An arginine in a loop just beyond a largely hydrophobic strand marks one end of the binding site on the target, an RNase_PH domain-containing protein from Strongyloidea. A 73-residue minibinder is modelled against this site and altered one mutation at a time, always starting from the best design so far. All structures and binding effects described here are computed, and none is measured.

Target sequence: MNIVSEHGFRLDGRRPHQIRNITATLGTLPDADGSAFFEQGNTKVLCAVYGPFEGKKSRQLEDRCAINCFFRSFRYWPLTNLVCDIRLKGDGSHLAACVNAASIAMADAGIPMKGIVAAATCSIVEGQPVVDVNQREESDLLPRITLATLRGEDEVVLVELQNRVHVDHLPALMASAKDTCKGVHECICAAVINQIQSSPYLFR

Starting binder sequence: SPAVKLDKKEYVNRITFMAWLGDDGRLKFELNIFFESGEIITVVGEAPADAKITLSKDDDPDDPNKVVATVNP

Predicted complex (target, then binder):
Amino acid sequence: MNIVSEHGFRLDGRRPHQIRNITATLGTLPDADGSAFFEQGNTKVLCAVYGPFEGKKSRQLEDRCAINCFFRSFRYWPLTNLVCDIRLKGDGSHLAACVNAASIAMADAGIPMKGIVAAATCSIVEGQPVVDVNQREESDLLPRITLATLRGEDEVVLVELQNRVHVDHLPALMASAKDTCKGVHECICAAVINQIQSSPYLFR
Amino acid sequence: SPAVKLDKKEYVNRITFMAWLGDDGRLKFELNIFFESGEIITVVGEAPADAKITLSKDDDPDDPNKVVATVNP
């Protein structure tokens, strides 16, 4: 509930606009067609992409509606024959971390895409946006927005707002989420570039 | 018709938005806004594959390739 102190610090020592440290590794599961290990603070996601093949989507995708919507929104390929296996060890911002890991894993697999998708989950407390929330900061009393953007630009791929918020706070929350996605996108792109030195199809 | 305008409702409980490429090659989208009053506003649409979808109260109708969701009073 009280996630920002009277001195403007969060419980983990961050300022309201400060994201946790991001690392990303491609090709972490050699048996997959593409894979990624994404870390943001203590939130860790391992994503494996298999395909394309003839068949149904992963059972895990069918149990995670927001992730399924992301995959539908993101692909240019007309076939829905990819299987995405996601393992999450969460410390908040779980949907955003899963989207980030999946975007990187699909890039590792060489799947044609409009570009890299970056996502972030933000909250707002008494008009003050708080970015990249951890598990202790996720509260049924505070609004949370997960935003995914394309290529670090204003183009939106996914929005999920949970918990009630006054309409006057939505512009600040959206603006903060957009800015956070730009920062996450920069970190992801840096990690991908470091690991793919000769790929002609990494970004557009 | 203008973008979805949220200022007539004081509280929003939930928003969902997704966009995807349909089998016909067109960009599809669905926006759902759930108000505290119990009202649900759903906007469904489509646009060319290269269209940008931007969600903002400040969106300008001068951009004909931009798809914007609005709620009028």

The arginine, R164, forms a salt bridge with binder E36. The binder's second strand runs along the neighbouring stretch of target chain, where E10, V12, I15 and F17 make backbone hydrogen bonds with target V167, V165, L161 and V159, respectively.

## Step 1: K52→V

Binder K52 sits in a loop and rests against target E155. With valine in its place, the design is predicted to be a far weaker binder, so lysine stays. The variant has no reliable placement on the target. A likely explanation is that a short, neutral side chain cannot match the reach and positive charge of lysine beside an acidic loop.

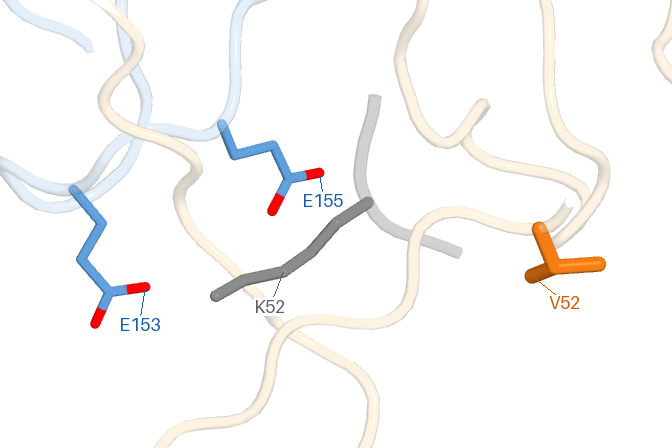
K52→V near target E153 and E155, with the variant laid onto the earlier design's pose, the old side chain in gray, the new one in orange and target residues in blue. The close-ups each come from a single predicted structure, whose polar contacts are dashed; the text follows the consensus of the predictions, so the two can differ.

## Step 2: N13→G

N13, in the binder's second strand, only grazes target L161, Q162, N163 and R164. In the N13→G variant, predicted recognition of the target is much poorer, and the mutation is discarded. No dependable complex emerges. Such faint contacts hardly explain the loss, but the flexibility of glycine may loosen a strand that has to align with the target's backbone.

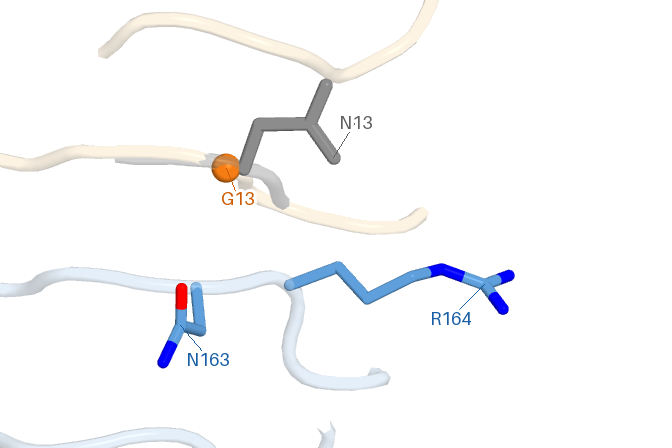
N13→G beside target N163 and R164.

## Step 3: F17→E

Further along that strand, F17 lies against target V156, V157, L158 and V159. With F17→E, predicted affinity is severely compromised, and phenylalanine is retained. The model cannot place the variant with confidence. Glutamate presumably fails to reproduce the ring's fit among these nonpolar residues, and burying its charge would add a further cost.

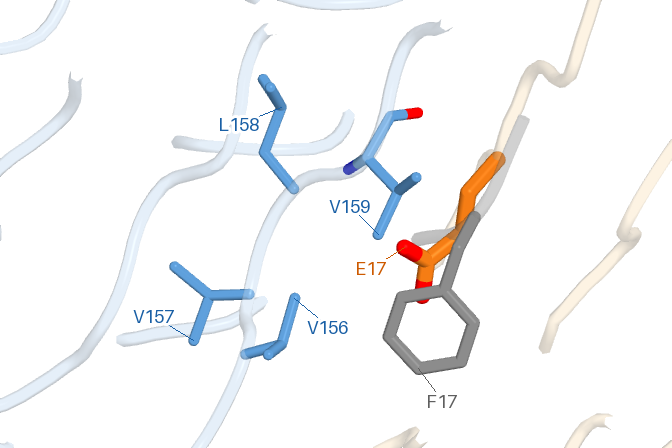
F17→E with target V156, V157, L158 and V159.

## Step 4: F17→T

F17→T offers the same target residues, V156 to V159, a small, uncharged side chain that is common in strands. By the model's reckoning, this variant binds far more weakly than the best design so far, and it is dropped. Its bound position is uncertain. A preference for strand geometry apparently cannot make up for the lost shape and hydrophobic surface of the ring.

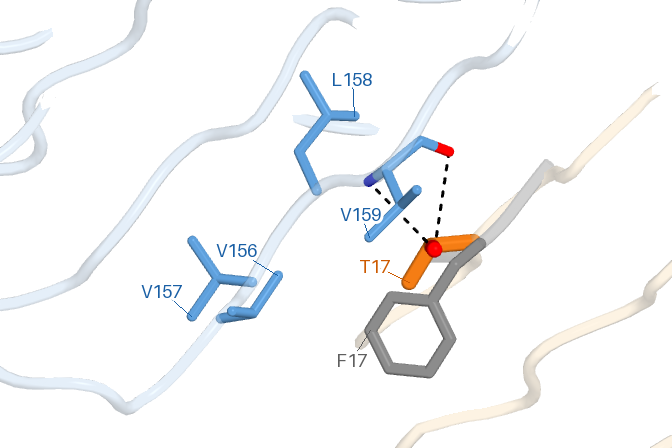
F17→T alongside target V156 to V159.

## Step 5: M18→L

The neighbouring binder residue, M18, makes only glancing contact with target R72, S73 and V157. Computed affinity after M18→L stands above that of the best design so far, and the mutation is carried forward.

Leucine settles against target C69 and L158. Elsewhere, binder L21 gains a backbone hydrogen bond with target R72, and binder L55 meets target V156. The branched, less flexible side chain may seat this end of the strand more firmly, although local packing and the more distant gains cannot be weighed separately.

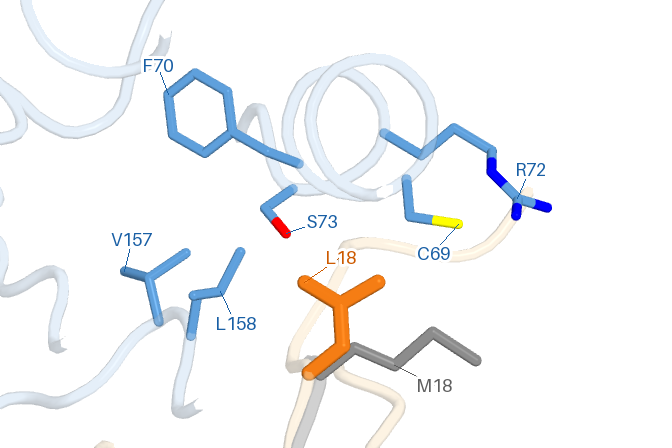
M18→L among target C69, F70, R72, S73, V157 and L158.

## Step 6: E36→T

E36→T replaces the binder loop residue that forms the salt bridge with target R164. As a variant of the best design so far, it is expected to bind far more weakly, and E36 is kept. No convincing bound arrangement is found. Threonine is shorter and uncharged, which makes loss of the ion pair the simplest interpretation.

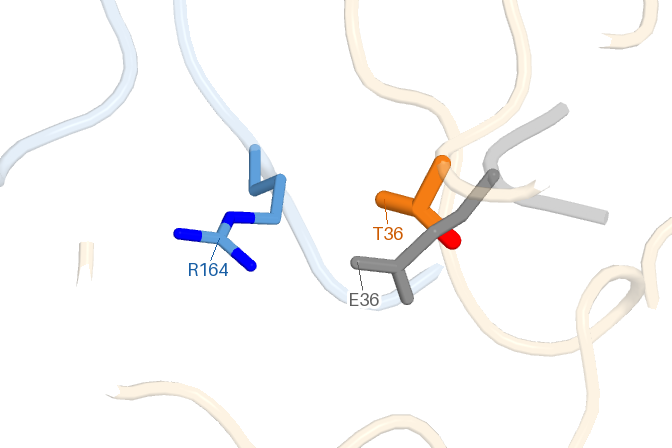
E36→T opposite target R164.

## Step 7: A19→R

Binder A19, in the second strand, uses its backbone to form hydrogen bonds with target S73 and V157. In the A19→R variant, modelled recognition of the target is better, so R19 joins L18 in the best design so far.

Arginine forms a salt bridge with target E155, donates a hydrogen bond to the backbone of V156 and lies along V157. Binder N13 also gains a backbone hydrogen bond with target N163. These additions seem to outweigh both the nearby positive charge of target K114 and the loss of two recent contacts, binder L18 with target L158 and binder L21 with target R72.

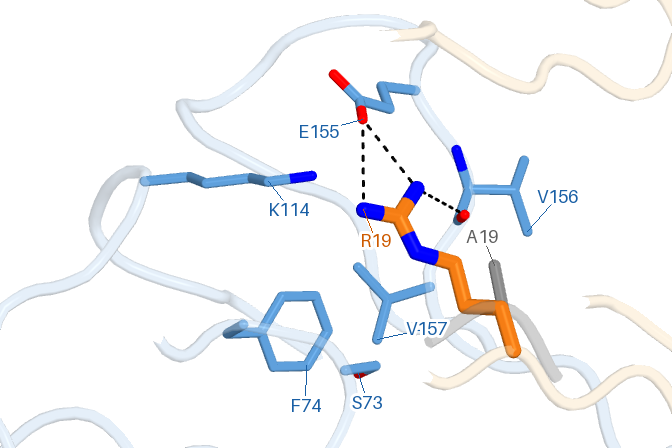
A19→R with target S73, F74, K114, E155, V156 and V157.

## Step 8: I53→N

I53, in a binder loop, shares a backbone hydrogen bond with target V156. Changing it to asparagine sharply lowers predicted affinity, and isoleucine remains. The resulting complex is too uncertain to interpret. Asparagine could in principle make the same backbone bond, so the hydrophobic side chain may instead be needed to hold the loop in position.

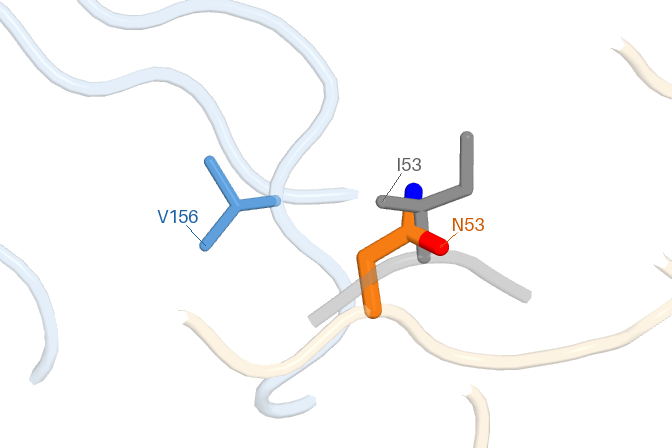
I53→N next to target V156.

## Step 9: F17→W

F17→W places a larger aromatic group where phenylalanine meets target V156 to V159. The model rates this variant a far weaker binder than the best design so far, and it is set aside. As with glutamate and threonine, no clear binding mode appears. Aromatic character alone is evidently insufficient, and the bulkier indole may not fit the space that the phenyl ring occupies.

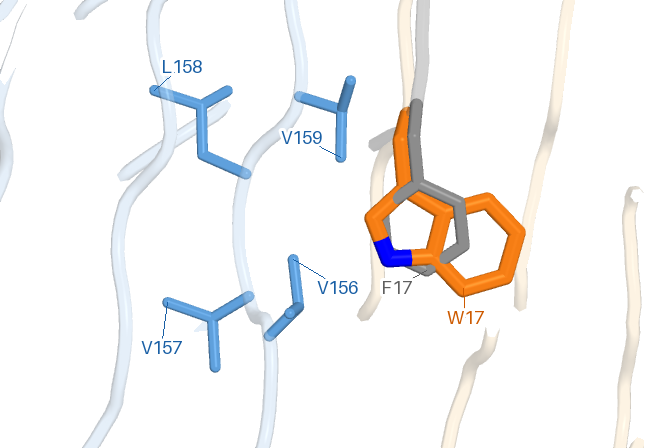
F17→W against target V156, V157, L158 and V159.

## Step 10: Y11→G

Y11, near the start of the binder's second strand, lies across target R164, V165 and H166. Predicted affinity after Y11→G falls far below that of the best design so far, which keeps its tyrosine. The variant cannot be positioned reliably. Glycine removes a broad contact surface and may also destabilize the strand, and this mutation does not distinguish the two effects.

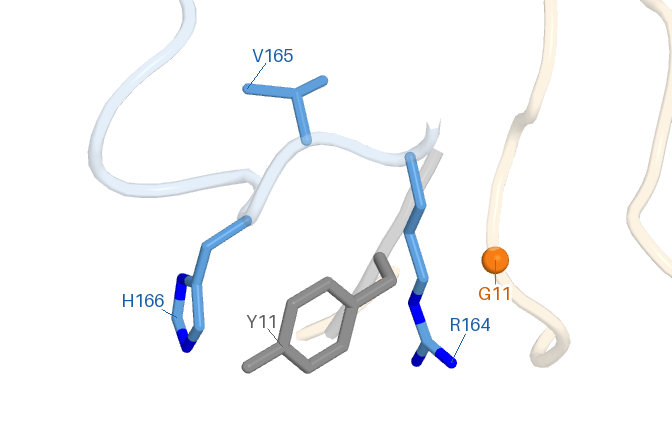
Y11→G beside target R164, V165 and H166.

## Step 11: R14→K

Binder R14, in the same strand, brushes target E160 and L161. The R14→K variant is predicted to be about as effective a binder as the best design so far, and it is not adopted. Lysine retains a faint contact with target L161. Exchanging one long, positive side chain for another probably matters little where contact is so light.

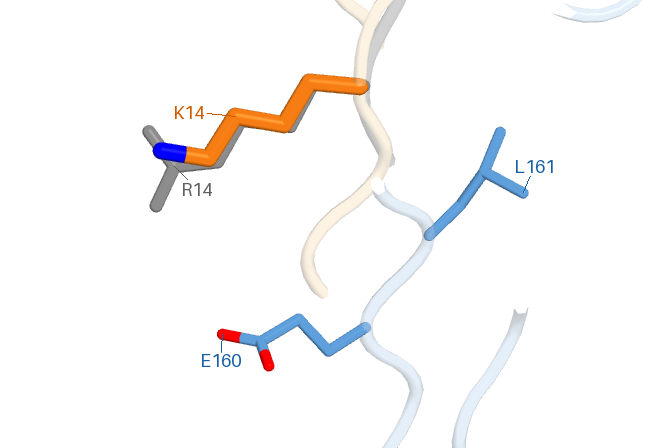
R14→K near target E160 and L161.

## Step 12: F17→S

F17→S substitutes a small, polar side chain for the ring that contacts target V156 to V159. Computed recognition of the target is much poorer, and F17 again stays. Serine yields no trustworthy model of the complex. Together, the charged, small and oversized replacements suggest that this position depends on both the hydrophobicity and the dimensions of phenylalanine.

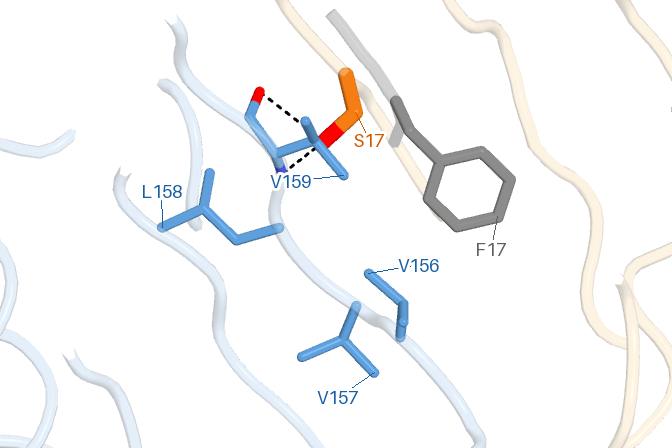
F17→S with target V156 to V159.

## Step 13: K9→D

K9→D reverses the charge of a binder loop residue that just reaches target V167. Predicted affinity is essentially unaltered, and the design keeps K9. Aspartate makes similarly slight contact, now with target H166. The position appears too peripheral for either charge to contribute much.

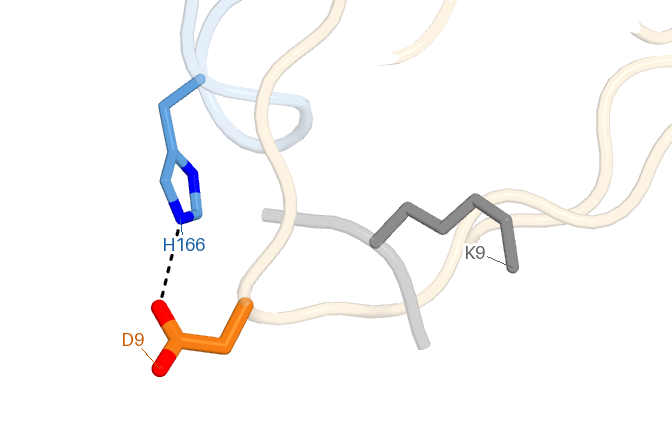
K9→D near target H166, with the old binder laid onto the new pose.

## Step 14: D23→L

Binder D23 lies in a loop and has no persistent contact with the target. By the model's estimate, the D23→L variant binds about as well as the best design so far, which is left unchanged. Leucine likewise finds no lasting partner, so its added hydrophobic surface probably goes unused.

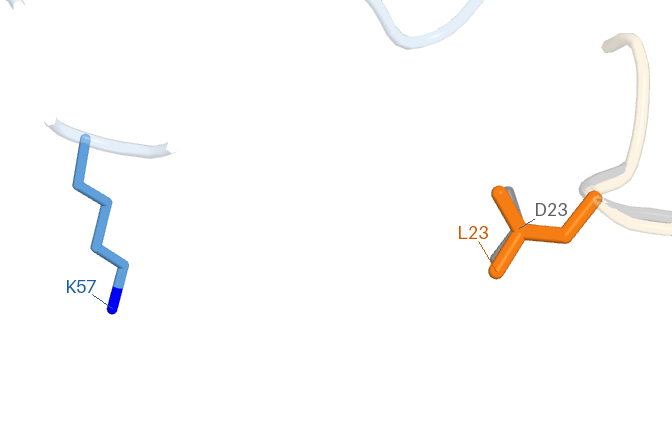
D23→L shown with K57 of the target.

## Step 15: L6→M

L6, in the binder's first strand, rests on target V167. Modelled affinity after L6→M is roughly level with that of the best design so far, and leucine is retained. Methionine preserves the contact and also reaches target L170. Either side chain seems to cover this nonpolar surface adequately, with the extra reach of methionine perhaps offset by its flexibility.

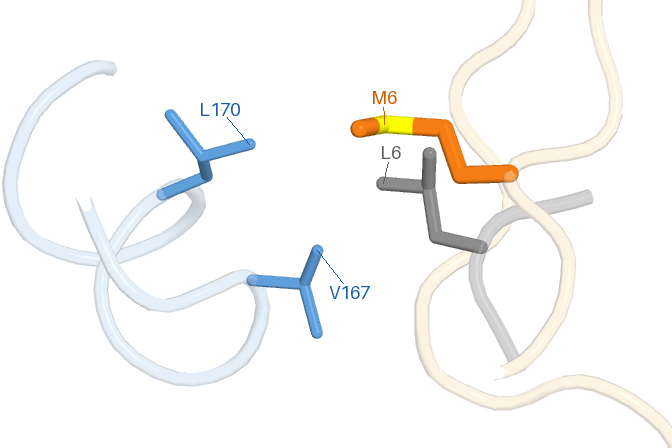
L6→M against target V167 and L170.

## Step 16: D23→Y

D23→Y introduces an aromatic ring at the binder loop position where aspartate has no regular target partner. This variant is expected to bind about as effectively as the best design so far, so D23 stays. Tyrosine does reach target L79. The similar results for aspartate, leucine and tyrosine nevertheless suggest that this position lies outside the part of the interface that matters most.

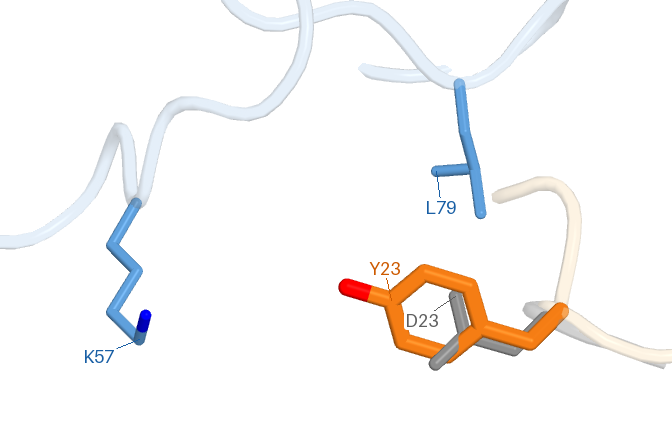
D23→Y with target K57 and L79.

## Step 17: K57→F

The binder's own K57, in its fifth strand, makes marginal contact with target P171. In the K57→F variant, predicted recognition of the target is far better, and the mutation is kept.

The ring lies against L170, P171 and M174 on a target helix. Binder V67 gains contacts with target V167 and P171, and binder K8 with target D168. Meanwhile, binder F17 loses its packing against target V157 and L158, as does binder L55 against target V156, which suggests a shift in seating. The gain probably comes from covering a hydrophobic helix face that suits phenylalanine much better than charged lysine.

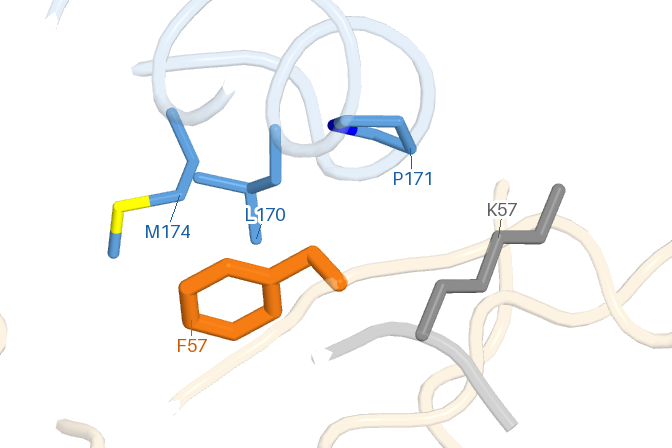
Binder K57→F against target L170, P171 and M174.

## What the target favors

The best design overall carries M18→L, A19→R and K57→F. Its interface is modelled with confidence, and it is predicted to bind far better than the starting design.

Final binder sequence: SPAVKLDKKEYVNRITFLRWLGDDGRLKFELNIFFESGEIITVVGEAPADAKITLSFDDDPDDPNKVVATVNP

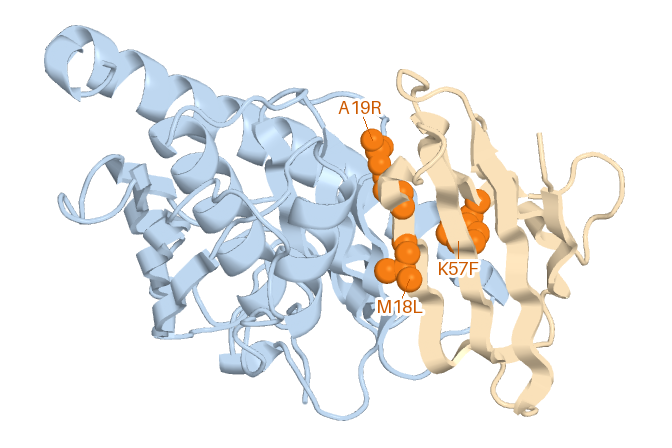
The whole final complex, with the target in pale blue, the binder in pale orange and the side chains that differ from the start as orange spheres.

The predictions favor a binder strand that pairs, backbone to backbone, with the target from V159 to V167, supported by well-fitted nonpolar side chains. Binder Y11 covers the target loop from R164 to H166, I15 meets target L161 and L170, and F17 sits on target V156 and V159. Phenylalanine at binder position 57 extends this coverage to the target helix and brings the largest predicted gain. Leucine is preferred to methionine at position 18, although its initial contacts do not persist in the final model.

Around this core, the predictions favor complementary charges: binder E36 opposite target R164, and binder R19 and K52 at the acidic target loop, where their final salt bridges are with E155 and E153, respectively. The substitutions tried at binder positions 6, 9, 14 and 23 make little computed difference, even when they add a contact. The changes to avoid in the binder, on this modelled evidence, are glycine at 11 or 13, short neutral residues at 36 or 52, a polar replacement such as asparagine for I53, and a charged, smaller or larger side chain in place of F17.